# Substitutions in a minibinder against a Pseudomonadota SDR family oxidoreductase

The starting design was a 90-residue minibinder that lay with its first helix against the target, an SDR family oxidoreductase from Pseudomonadota. All structures and binding outcomes were computational estimates, and none was measured.

Target sequence: MSEGALANRIAIVTGAASGIGKAIVEAYHGAGARILAADLNLPEFPELAGSDRIVTLVADVTAEDAPDKIVKAAIEAFGGLDILVNNAGICLPGSIEDQSLASWEKTLAINVTAPFRLTQAALPHMKEKGWGRIINLGSIMSDFGGPFLCAYGMSKHAMAGFTKSLAVDLGKYGITANYLQPGSIWTGMSKPFMEDQSFLDYWNTKTPVGRLGEPEEVAAPALFLATDEARFITGAGIRICGGAMASF

Starting binder sequence: DEEEFVASMSYGKENMMLYLSGILYGNPDLSADEIDDKLSAVEDKFDEMDDDDEEMAAFIKIMKRQIRIMKKVNREMAEDDGDDGGRRRR

Here is the predicted structure of the unmutated complex.
Amino acid sequence: MSEGALANRIAIVTGAASGIGKAIVEAYHGAGARILAADLNLPEFPELAGSDRIVTLVADVTAEDAPDKIVKAAIEAFGGLDILVNNAGICLPGSIEDQSLASWEKTLAINVTAPFRLTQAALPHMKEKGWGRIINLGSIMSDFGGPFLCAYGMSKHAMAGFTKSLAVDLGKYGITANYLQPGSIWTGMSKPFMEDQSFLDYWNTKTPVGRLGEPEEVAAPALFLATDEARFITGAGIRICGGAMASF
Amino acid sequence: DEEEFVASMSYGKENMMLYLSGILYGNPDLSADEIDDKLSAVEDKFDEMDDDDEEMAAFIKIMKRQIRIMKKVNREMAEDDGDDGGRRRR
Repeated sequence: MSEGALANRIAIVTGAASGIGKAIVEAYHGAGARILAADLNLPEFPELAGSDRIVTLVADVTAEDAPDKIVKAAIEAFGGLDILVNNAGICLPGSIEDQSLASWEKTLAINVTAPFRLTQAALPHMKEKGWGRIINLGSIMSDFGGPFLCAYGMSKHAMAGFTKSLAVDLGKYGITANYLQPGSIWTGMSKPFMEDQSFLDYWNTKTPVGRLGEPEEVAAPALFLATDEARFITGAGIRICGGAMASF
Repeated sequence: DEEEFVASMSYGKENMMLYLSGILYGNPDLSADEIDDKLSAVEDKFDEMDDDDEEMAAFIKIMKRQIRIMKKVNREMAEDDGDDGGRRRR
């Protein structure tokens, strides 16, 4: 039972308006946390209406002032910062032959540089407490390449390296840093394919569990990694892919 | 480009790119015409989708662009194999 496991903890979640980020906010709220939910689109949590433990913020994580704005919002709302979830990210498809430099640079800015800048801004508050949790969103593409995923795959590998460096540098402060590796996860835009037999057969064949996962199934390990009990887990990648990447 | 910025779509695009790549490369027994038909079927499904939502419209646009690129790759491979749309060379 995870209820209360994050009681009195203060979290920032980026990319919080939908998908995995929204599911993480909901899981953290159910565990007693206070959350600053940031997204380029206004996050909405109608099932949690009236809660004084959620504050929403419209923010572009690549904006020059975004790290200061986001951290300040959490401090002003809740008086501290314990947990940072770097979930905002994009996938801009392309092979080496057709990936534009502009899309490559945008992928780096959002998926790599923004988490770096936000982590730097969050760090003094975690060091002051001697306790912190950094949870970065990687992918199964943190370990593998896929066709037409040149910039995306590079950026998700970069997050694995970044997370490991954070773990090495910050462990002495009681701060852990880990990354999640989702694969085969339903999103809202996959909805039209929920009854498409060709799409389902592909993923059912690739995924030993025999189905696509739900955002809540990524949020569950994100919750565990944020608990005090996870204090010896750092520098790790956790695959949440239903076994898709356990075999060739 | 706003379609390139939509963060909530990243894992859906990843899933679709892996699926589409499986159509293009994943079955050596398929002819170029069969691969083209399968890619076109996915494109048709995107054509049927409601695009009133800006996020969904951007997703559809990106996926259709990628399908067109994959159809071109498929045809180029078929031309190297002799212009009939026959089996791919192994």

In that helix, binder Tyr11 rested on target Ile20 and Pro182, and Glu14 hydrogen-bonded to target Ser139 and Tyr152. Binder Met16 through Tyr19 met a largely aromatic target surface comprising Phe148, Phe193, Phe199, Tyr202 and Trp203. The other helices and the loops added contacts around target Pro93, Met189 and Phe193. Each mutant was made from, and compared with, the current lead, initially this design.

## Phe5Asn, Met49Arg, Met63Gln

These substitutions were predicted to destabilize the complex severely. Binder Phe5 had packed against target Leu40 and Ile110, whereas asparagine only grazed Lys106. Arg49 still met target Pro192, but Gln63 lost a marginal contact with target Pro93. Replacing nonpolar side chains with polar ones may have been costly.

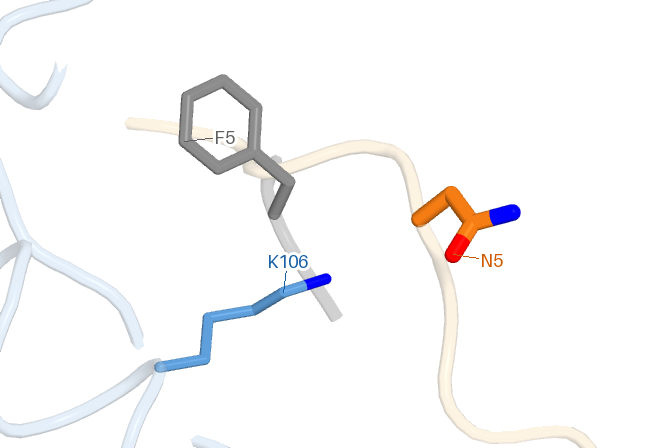
Phe5Asn near target Lys106, with the old binder laid onto the new pose (old side chain gray, new orange, target residues blue). Only one of the repeated predictions is pictured each time, with dashes for its possible hydrogen bonds; the text goes by what most predictions agree on, which may be fewer bonds.

## Ser10Ala, Asn15Lys, Leu24Ala, Tyr25Phe

Predicted binding was greatly impaired. Binder Ala10 lost target Cys91, and Ala24 lost Phe148, which Phe25 now contacted in place of Pro147. Lys15 gained a hydrogen bond to target Ser190 but put a charge among Phe199, Trp203 and Leu212, where poor solvation may have outweighed the gain.

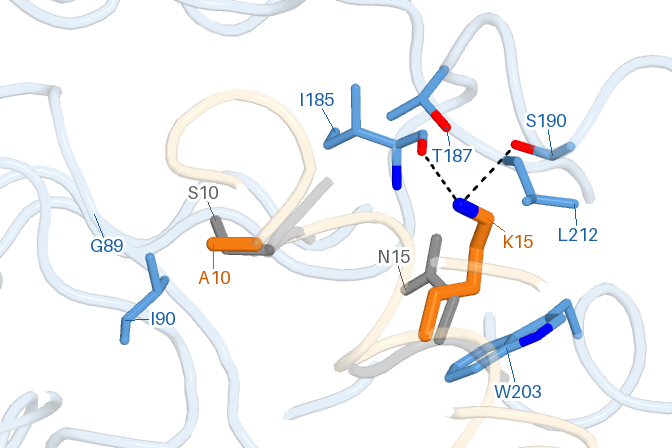
Asn15Lys and Ser10Ala, with target residues including Ile90, Ser190, Trp203 and Leu212.

## Gly12Leu, Lys13Thr, Met16Phe

This mutant was predicted to improve binding and became the current lead. Binder Leu12 packed against target Ser190, which glycine had scarcely reached. Thr13 gave up a hydrogen bond to the target Cys91 backbone but added packing on Pro93. Phe16 kept methionine's partners, target Phe193 and Phe199. Fuller nonpolar packing plausibly helped, although no single substitution could be credited.

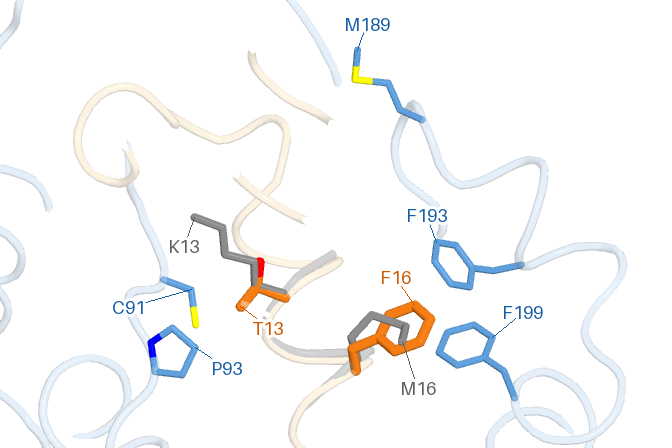
Met16Phe and Lys13Thr, with target Cys91, Pro93, Met189, Phe193 and Phe199.

## Glu2Leu, Met17Phe, Asp53Glu, Met56Ala

The model predicted strong destabilization. Binder Met17 had spanned target Pro93, Phe148 and Leu149, but phenylalanine reached only Pro93, suggesting that a flexible chain fitted better than a rigid ring. Ala56 still touched target Met189, Glu53 made no stable contact, and Leu2 gained target Leu92.

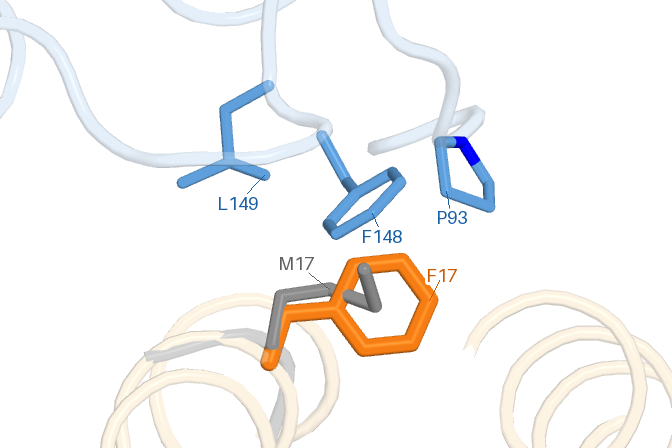
Met17Phe with target Pro93, Phe148 and Leu149.

## Glu2Pro, Tyr11Trp, Glu14Gly

Together these were predicted to impair binding substantially. Binder Gly14 lost glutamate's hydrogen bonds to target Ser139 and Tyr152, and glycine also tends to weaken helices. Trp11 added packing on target Leu137 but lost the hydrogen bond to the Gly138 backbone. Position 2 stayed off the interface.

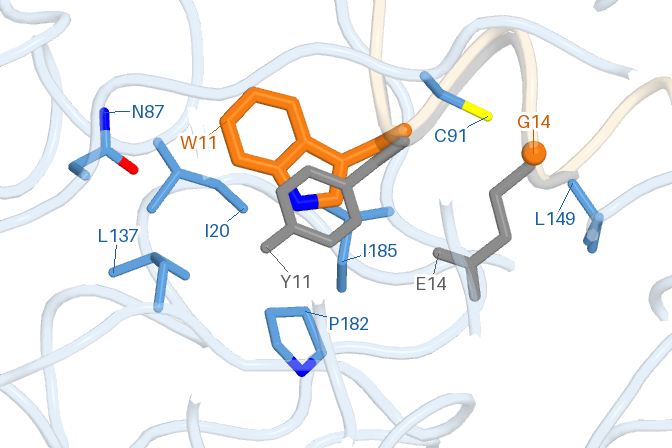
Tyr11Trp and Glu14Gly, with target residues including Ile20, Cys91, Leu137 and Pro182.

## Ala7Met, Glu14Asp, Leu18Met, Met49Thr

The complex was predicted to be destabilized. Binder Asp14 touched target Tyr152 but formed neither of glutamate's hydrogen bonds, probably because it was too short. Met18 lost packing on target Met141 and Leu149, and Thr49 largely withdrew from Pro192 and Phe193. Met7 gained packing on target Ala88 and Gly89.

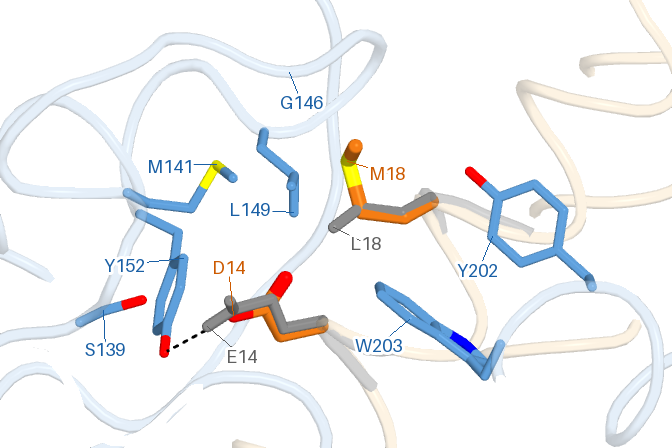
Leu18Met and Glu14Asp, with target residues including Ser139, Met141, Leu149, Tyr152 and Trp203.

## Leu12Asn, Leu24Lys, Val73Glu

This combination was predicted to impair binding. Binder Asn12 formed new hydrogen bonds to target Thr187, but Lys24 lost Phe148, and Glu73 sat near target Glu97. Lost hydrophobic contact and like-charge repulsion may have exceeded the polar gains.

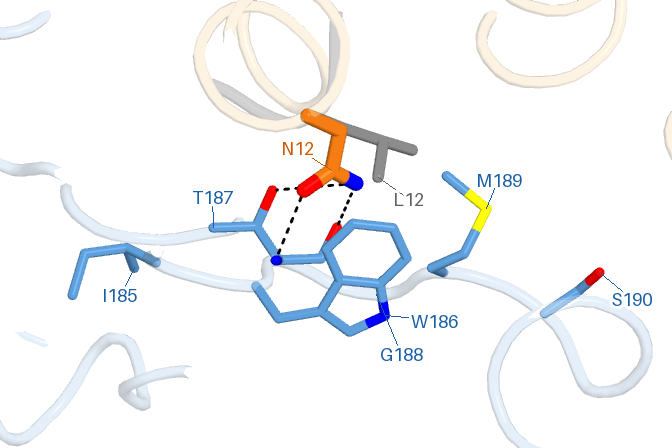
Leu12Asn with target residues Ile185 through Ser190.

## Val6His, Ser21Arg, Asp53Ile, Arg65Gln

Marked destabilization was predicted. Binder His6 remained marginal at target Gly89 and Ile90, Arg21 kept Pro147, and positions 53 and 65 lost only faint contacts. Elsewhere, binder Met9 left target Met189 and Tyr25 left Pro147. These changes did not clearly explain so large a loss.

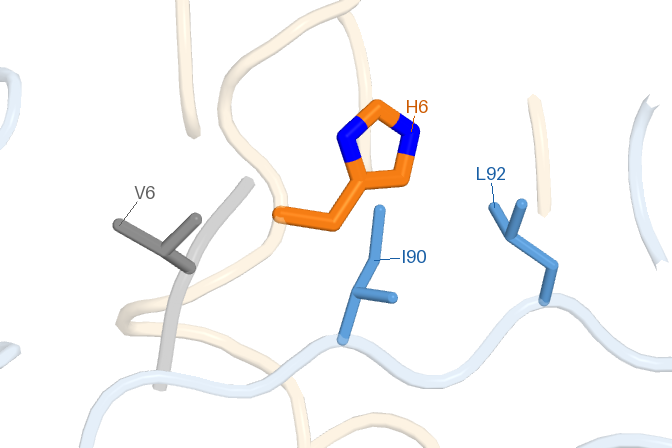
Val6His near target Ile90 and Leu92, with the old binder laid onto the new pose.

## Ser10Asn, Leu12Val, Arg65Glu

Predicted binding was essentially unchanged, so the current lead was kept. Binder Asn10 added a hydrogen bond to the target Gly89 backbone, while the smaller Val12 only brushed Ser190, possibly offsetting it. Glu65 made no lasting target contact.

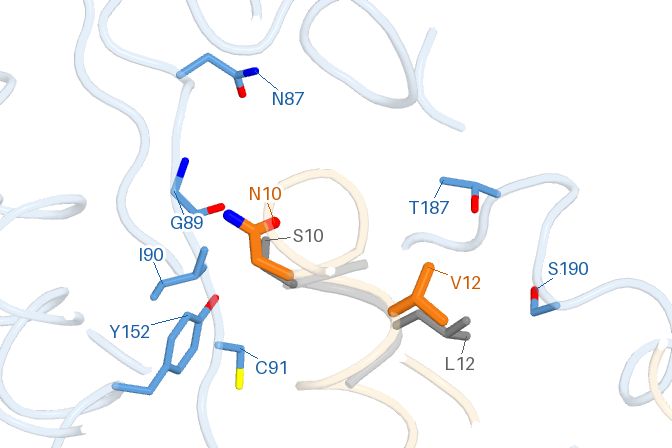
Ser10Asn and Leu12Val, with target residues including Gly89, Ile90, Thr187 and Ser190.

## Glu4Arg, Phe16Asp, Met56Leu, Phe59Leu

These substitutions were predicted to impair binding severely. The pose shifted, and binder Asp16 retained almost none of phenylalanine's contact with target Phe193 and Phe199, a surface ill suited to a carboxylate. Leu56 and Leu59 lost target Met189 and Phe193, respectively, and Arg4 lay off the interface. Binder Leu18 also lost its backbone hydrogen bond to target Tyr202.

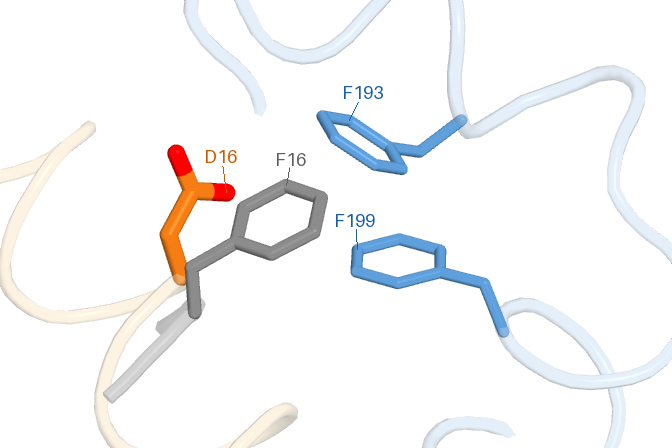
Phe16Asp with target Phe193 and Phe199.

## Glu4Met, Phe16Leu, Glu55Ala

Little change in stability was predicted. Binder Leu16 preserved packing on target Phe193 and Phe199, suggesting that the site needed hydrophobic bulk but not necessarily a ring. Ala55 lost the hydrogen bond to target Asn41 with no evident net cost, and Met4 made no stable contact.

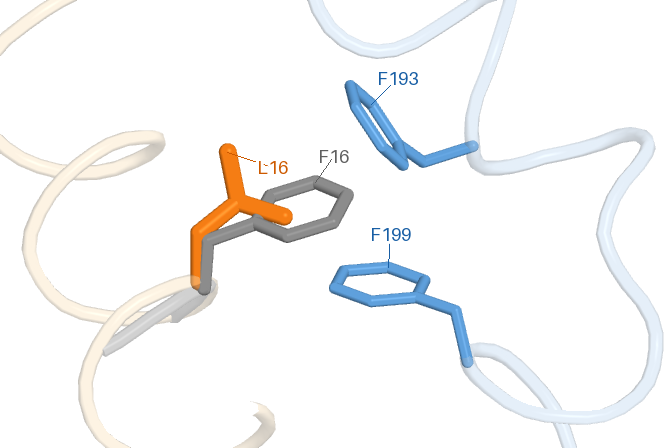
Phe16Leu with target Phe193 and Phe199.

## Glu3Asp, Leu12Met, Tyr19Phe, Ile62Met

This mutant was predicted to bind about as well as the current lead. Binder Phe19 lost the hydrogen bond to target Ser198 but kept packing on Phe199 and Tyr202, so the hydroxyl appeared dispensable. Met12 moved to target Trp186 and Thr187, Met62 kept Pro93, and Asp3 stayed peripheral.

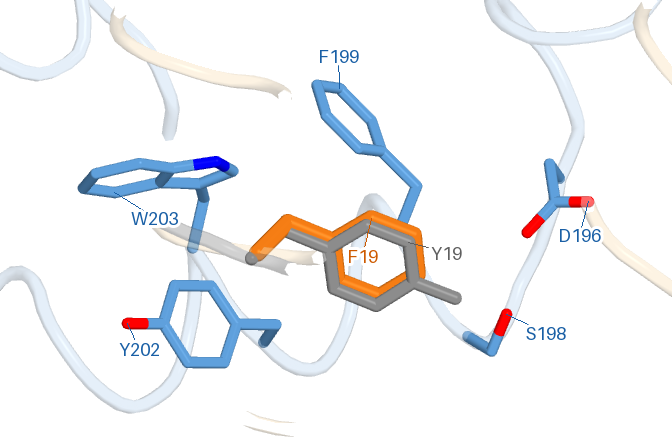
Tyr19Phe with target residues including Ser198, Phe199 and Tyr202.

## Phe5Leu, Asn15Leu, Met49Phe, Ile62Phe

The predicted effect was neutral. Binder Leu15 traded hydrogen bonds to target Ile185 and Trp203 for broader packing, including Trp186 and Phe199. Phe49 retained target Pro192 and Phe193, Phe62 retained Pro93, and Leu5 lost only a faint contact. Nonpolar replacements seemed tolerated at these positions.

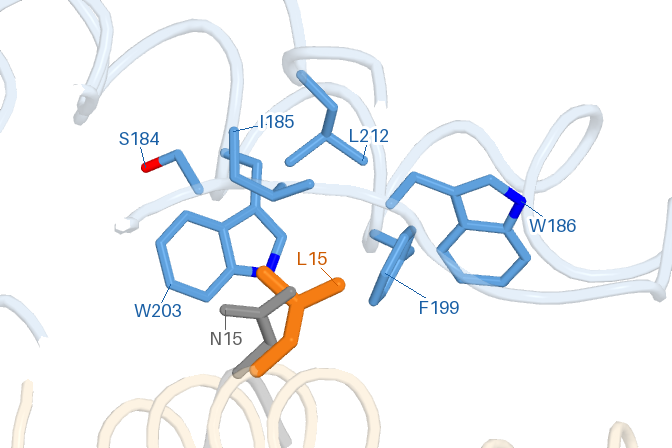
Asn15Leu with target residues including Ile185, Trp186, Phe199 and Trp203.

## Glu3Tyr, Tyr11Phe, Leu12Phe, Ser21Asn

These changes were predicted to destabilize the complex. Binder Phe11 packed more widely but, like tryptophan, lacked tyrosine's hydrogen bond to target Gly138, which may have mattered. Phe12 gained target Met189 and Phe193, Tyr3 packed on Lys106, and Asn21 hydrogen-bonded to the Pro147 backbone. Binder Leu24, meanwhile, lost target Phe148.

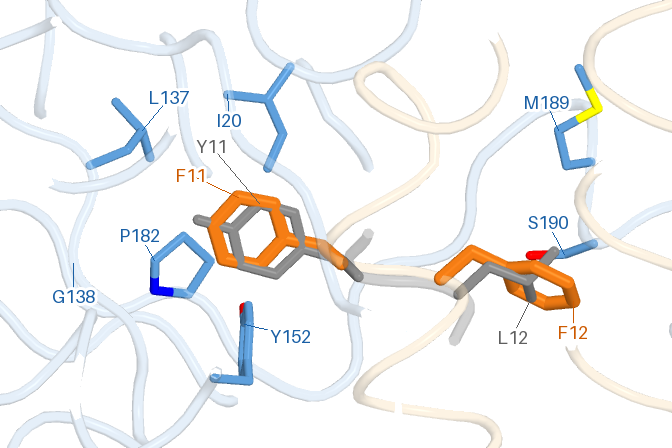
Tyr11Phe and Leu12Phe, with target residues including Ile20, Gly138, Pro182 and Met189.

## Glu3Asp, Glu4Asn, Phe46Leu

No appreciable change in binding was predicted. Binder positions 3 and 4 had little target contact before or after, and Leu46 took over phenylalanine's packing on target Phe193.

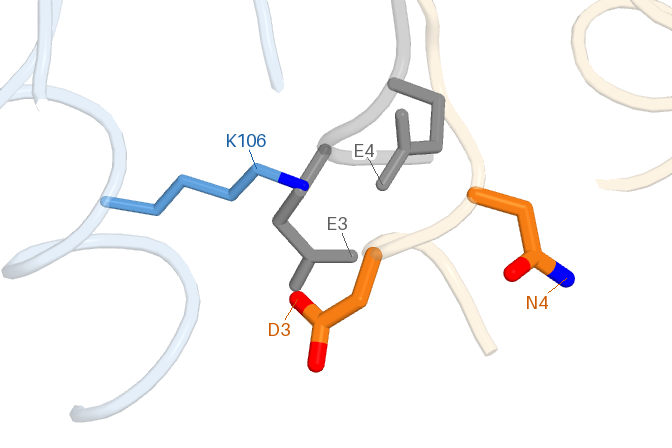
Glu3Asp and Glu4Asn near target Lys106, with the old binder laid onto the new pose.

## Met9Ser, Ser10Glu, Asn15Gln, Ile62Glu

This set was predicted to stabilize the complex and became the current lead. Binder Glu10 reached beyond serine to form a salt bridge with target Lys156 and a hydrogen bond to Tyr152, which binder Glu14 relinquished. Gln15 kept asparagine's hydrogen bonds while adding packing on target Ser184 and Phe199. Ser9 and Glu62 retained target Met189 and Pro93, respectively. The charge pair was a plausible contributor but was not tested alone.

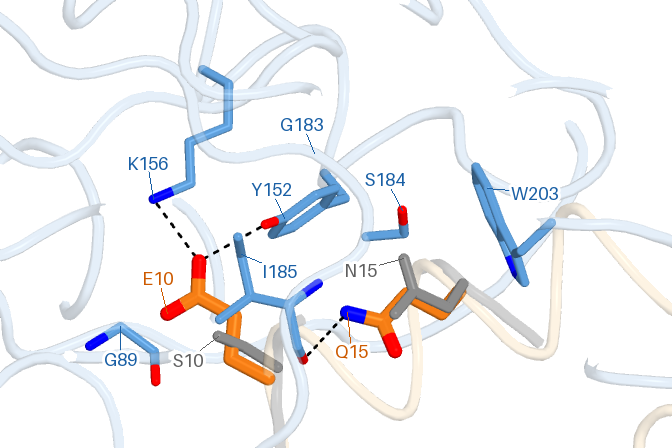
Asn15Gln and Ser10Glu, with target residues including Tyr152, Lys156, Ile185 and Trp203.

## Glu10Met, Met49Lys, Glu55Pro, Phe59Leu

Binding was predicted to be impaired. Binder Met10 kept glutamate's packing but lost the salt bridge to target Lys156 and the hydrogen bond to Tyr152, consistent with a role for the carboxylate. Lys49 and Leu59 lost most or all contact with target Phe193, and Pro55 lost the bond to Asn41.

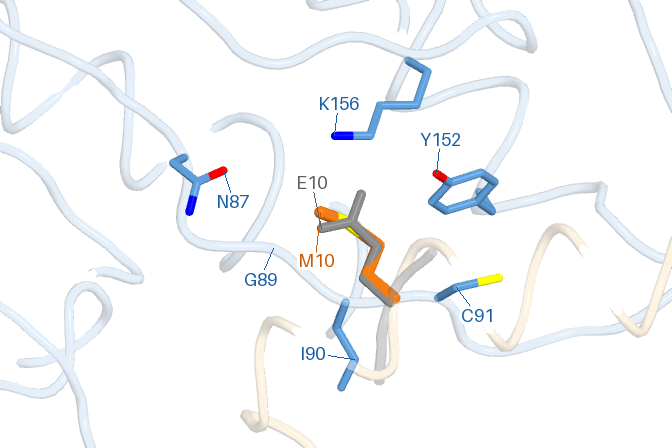
Glu10Met with target residues including Gly89, Ile90, Tyr152 and Lys156.

## The best design and what the predictions favored

The best design combined Gly12Leu, Lys13Thr and Met16Phe with Met9Ser, Ser10Glu, Asn15Gln and Ile62Glu. It was predicted to bind better than the starting design, with a confidently modelled interface.

Final binder sequence: DEEEFVASSEYLTEQFMLYLSGILYGNPDLSADEIDDKLSAVEDKFDEMDDDDEEMAAFIKEMKRQIRIMKKVNREMAEDDGDDGGRRRR

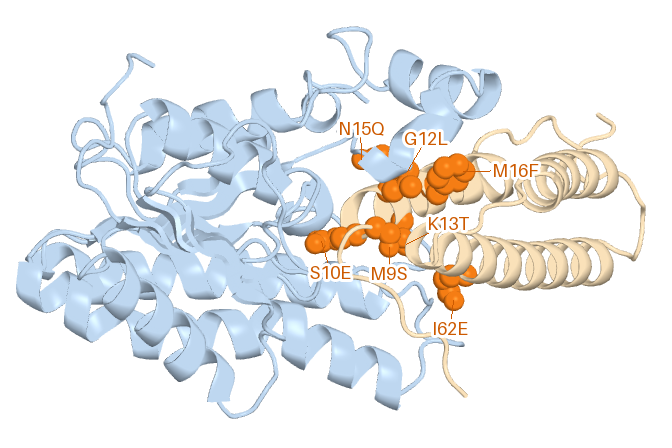
The final complex, with the target pale blue, the binder pale orange and side chains that differ from the start as orange spheres.

Because substitutions were made in groups, preferences at individual positions remained inferences. The binder's first helix carried most of the interface. At its polar end, the predictions favored glutamate at positions 10 and 14, long enough to reach target Lys156, Tyr152 and Ser139, and tyrosine at 11 to bond to the Gly138 backbone. Position 15 suited an uncharged side chain, with glutamine offering both hydrogen bonding and packing.

Elsewhere the predictions favored hydrophobic coverage: an aliphatic residue at binder position 12, phenylalanine or leucine at 16, methionine at 17, leucine at 18 and 24, and an aromatic ring at 19. Bulky nonpolar residues at 46, 49, 56 and 59 covered target Met189, Pro192 and Phe193, while positions 4 and 62 appeared permissive.

The changes to avoid, as modelled, were charges at binder positions 15, 16, 24 and 49, shortening Glu14, removing the Tyr11 hydroxyl and shrinking Phe59.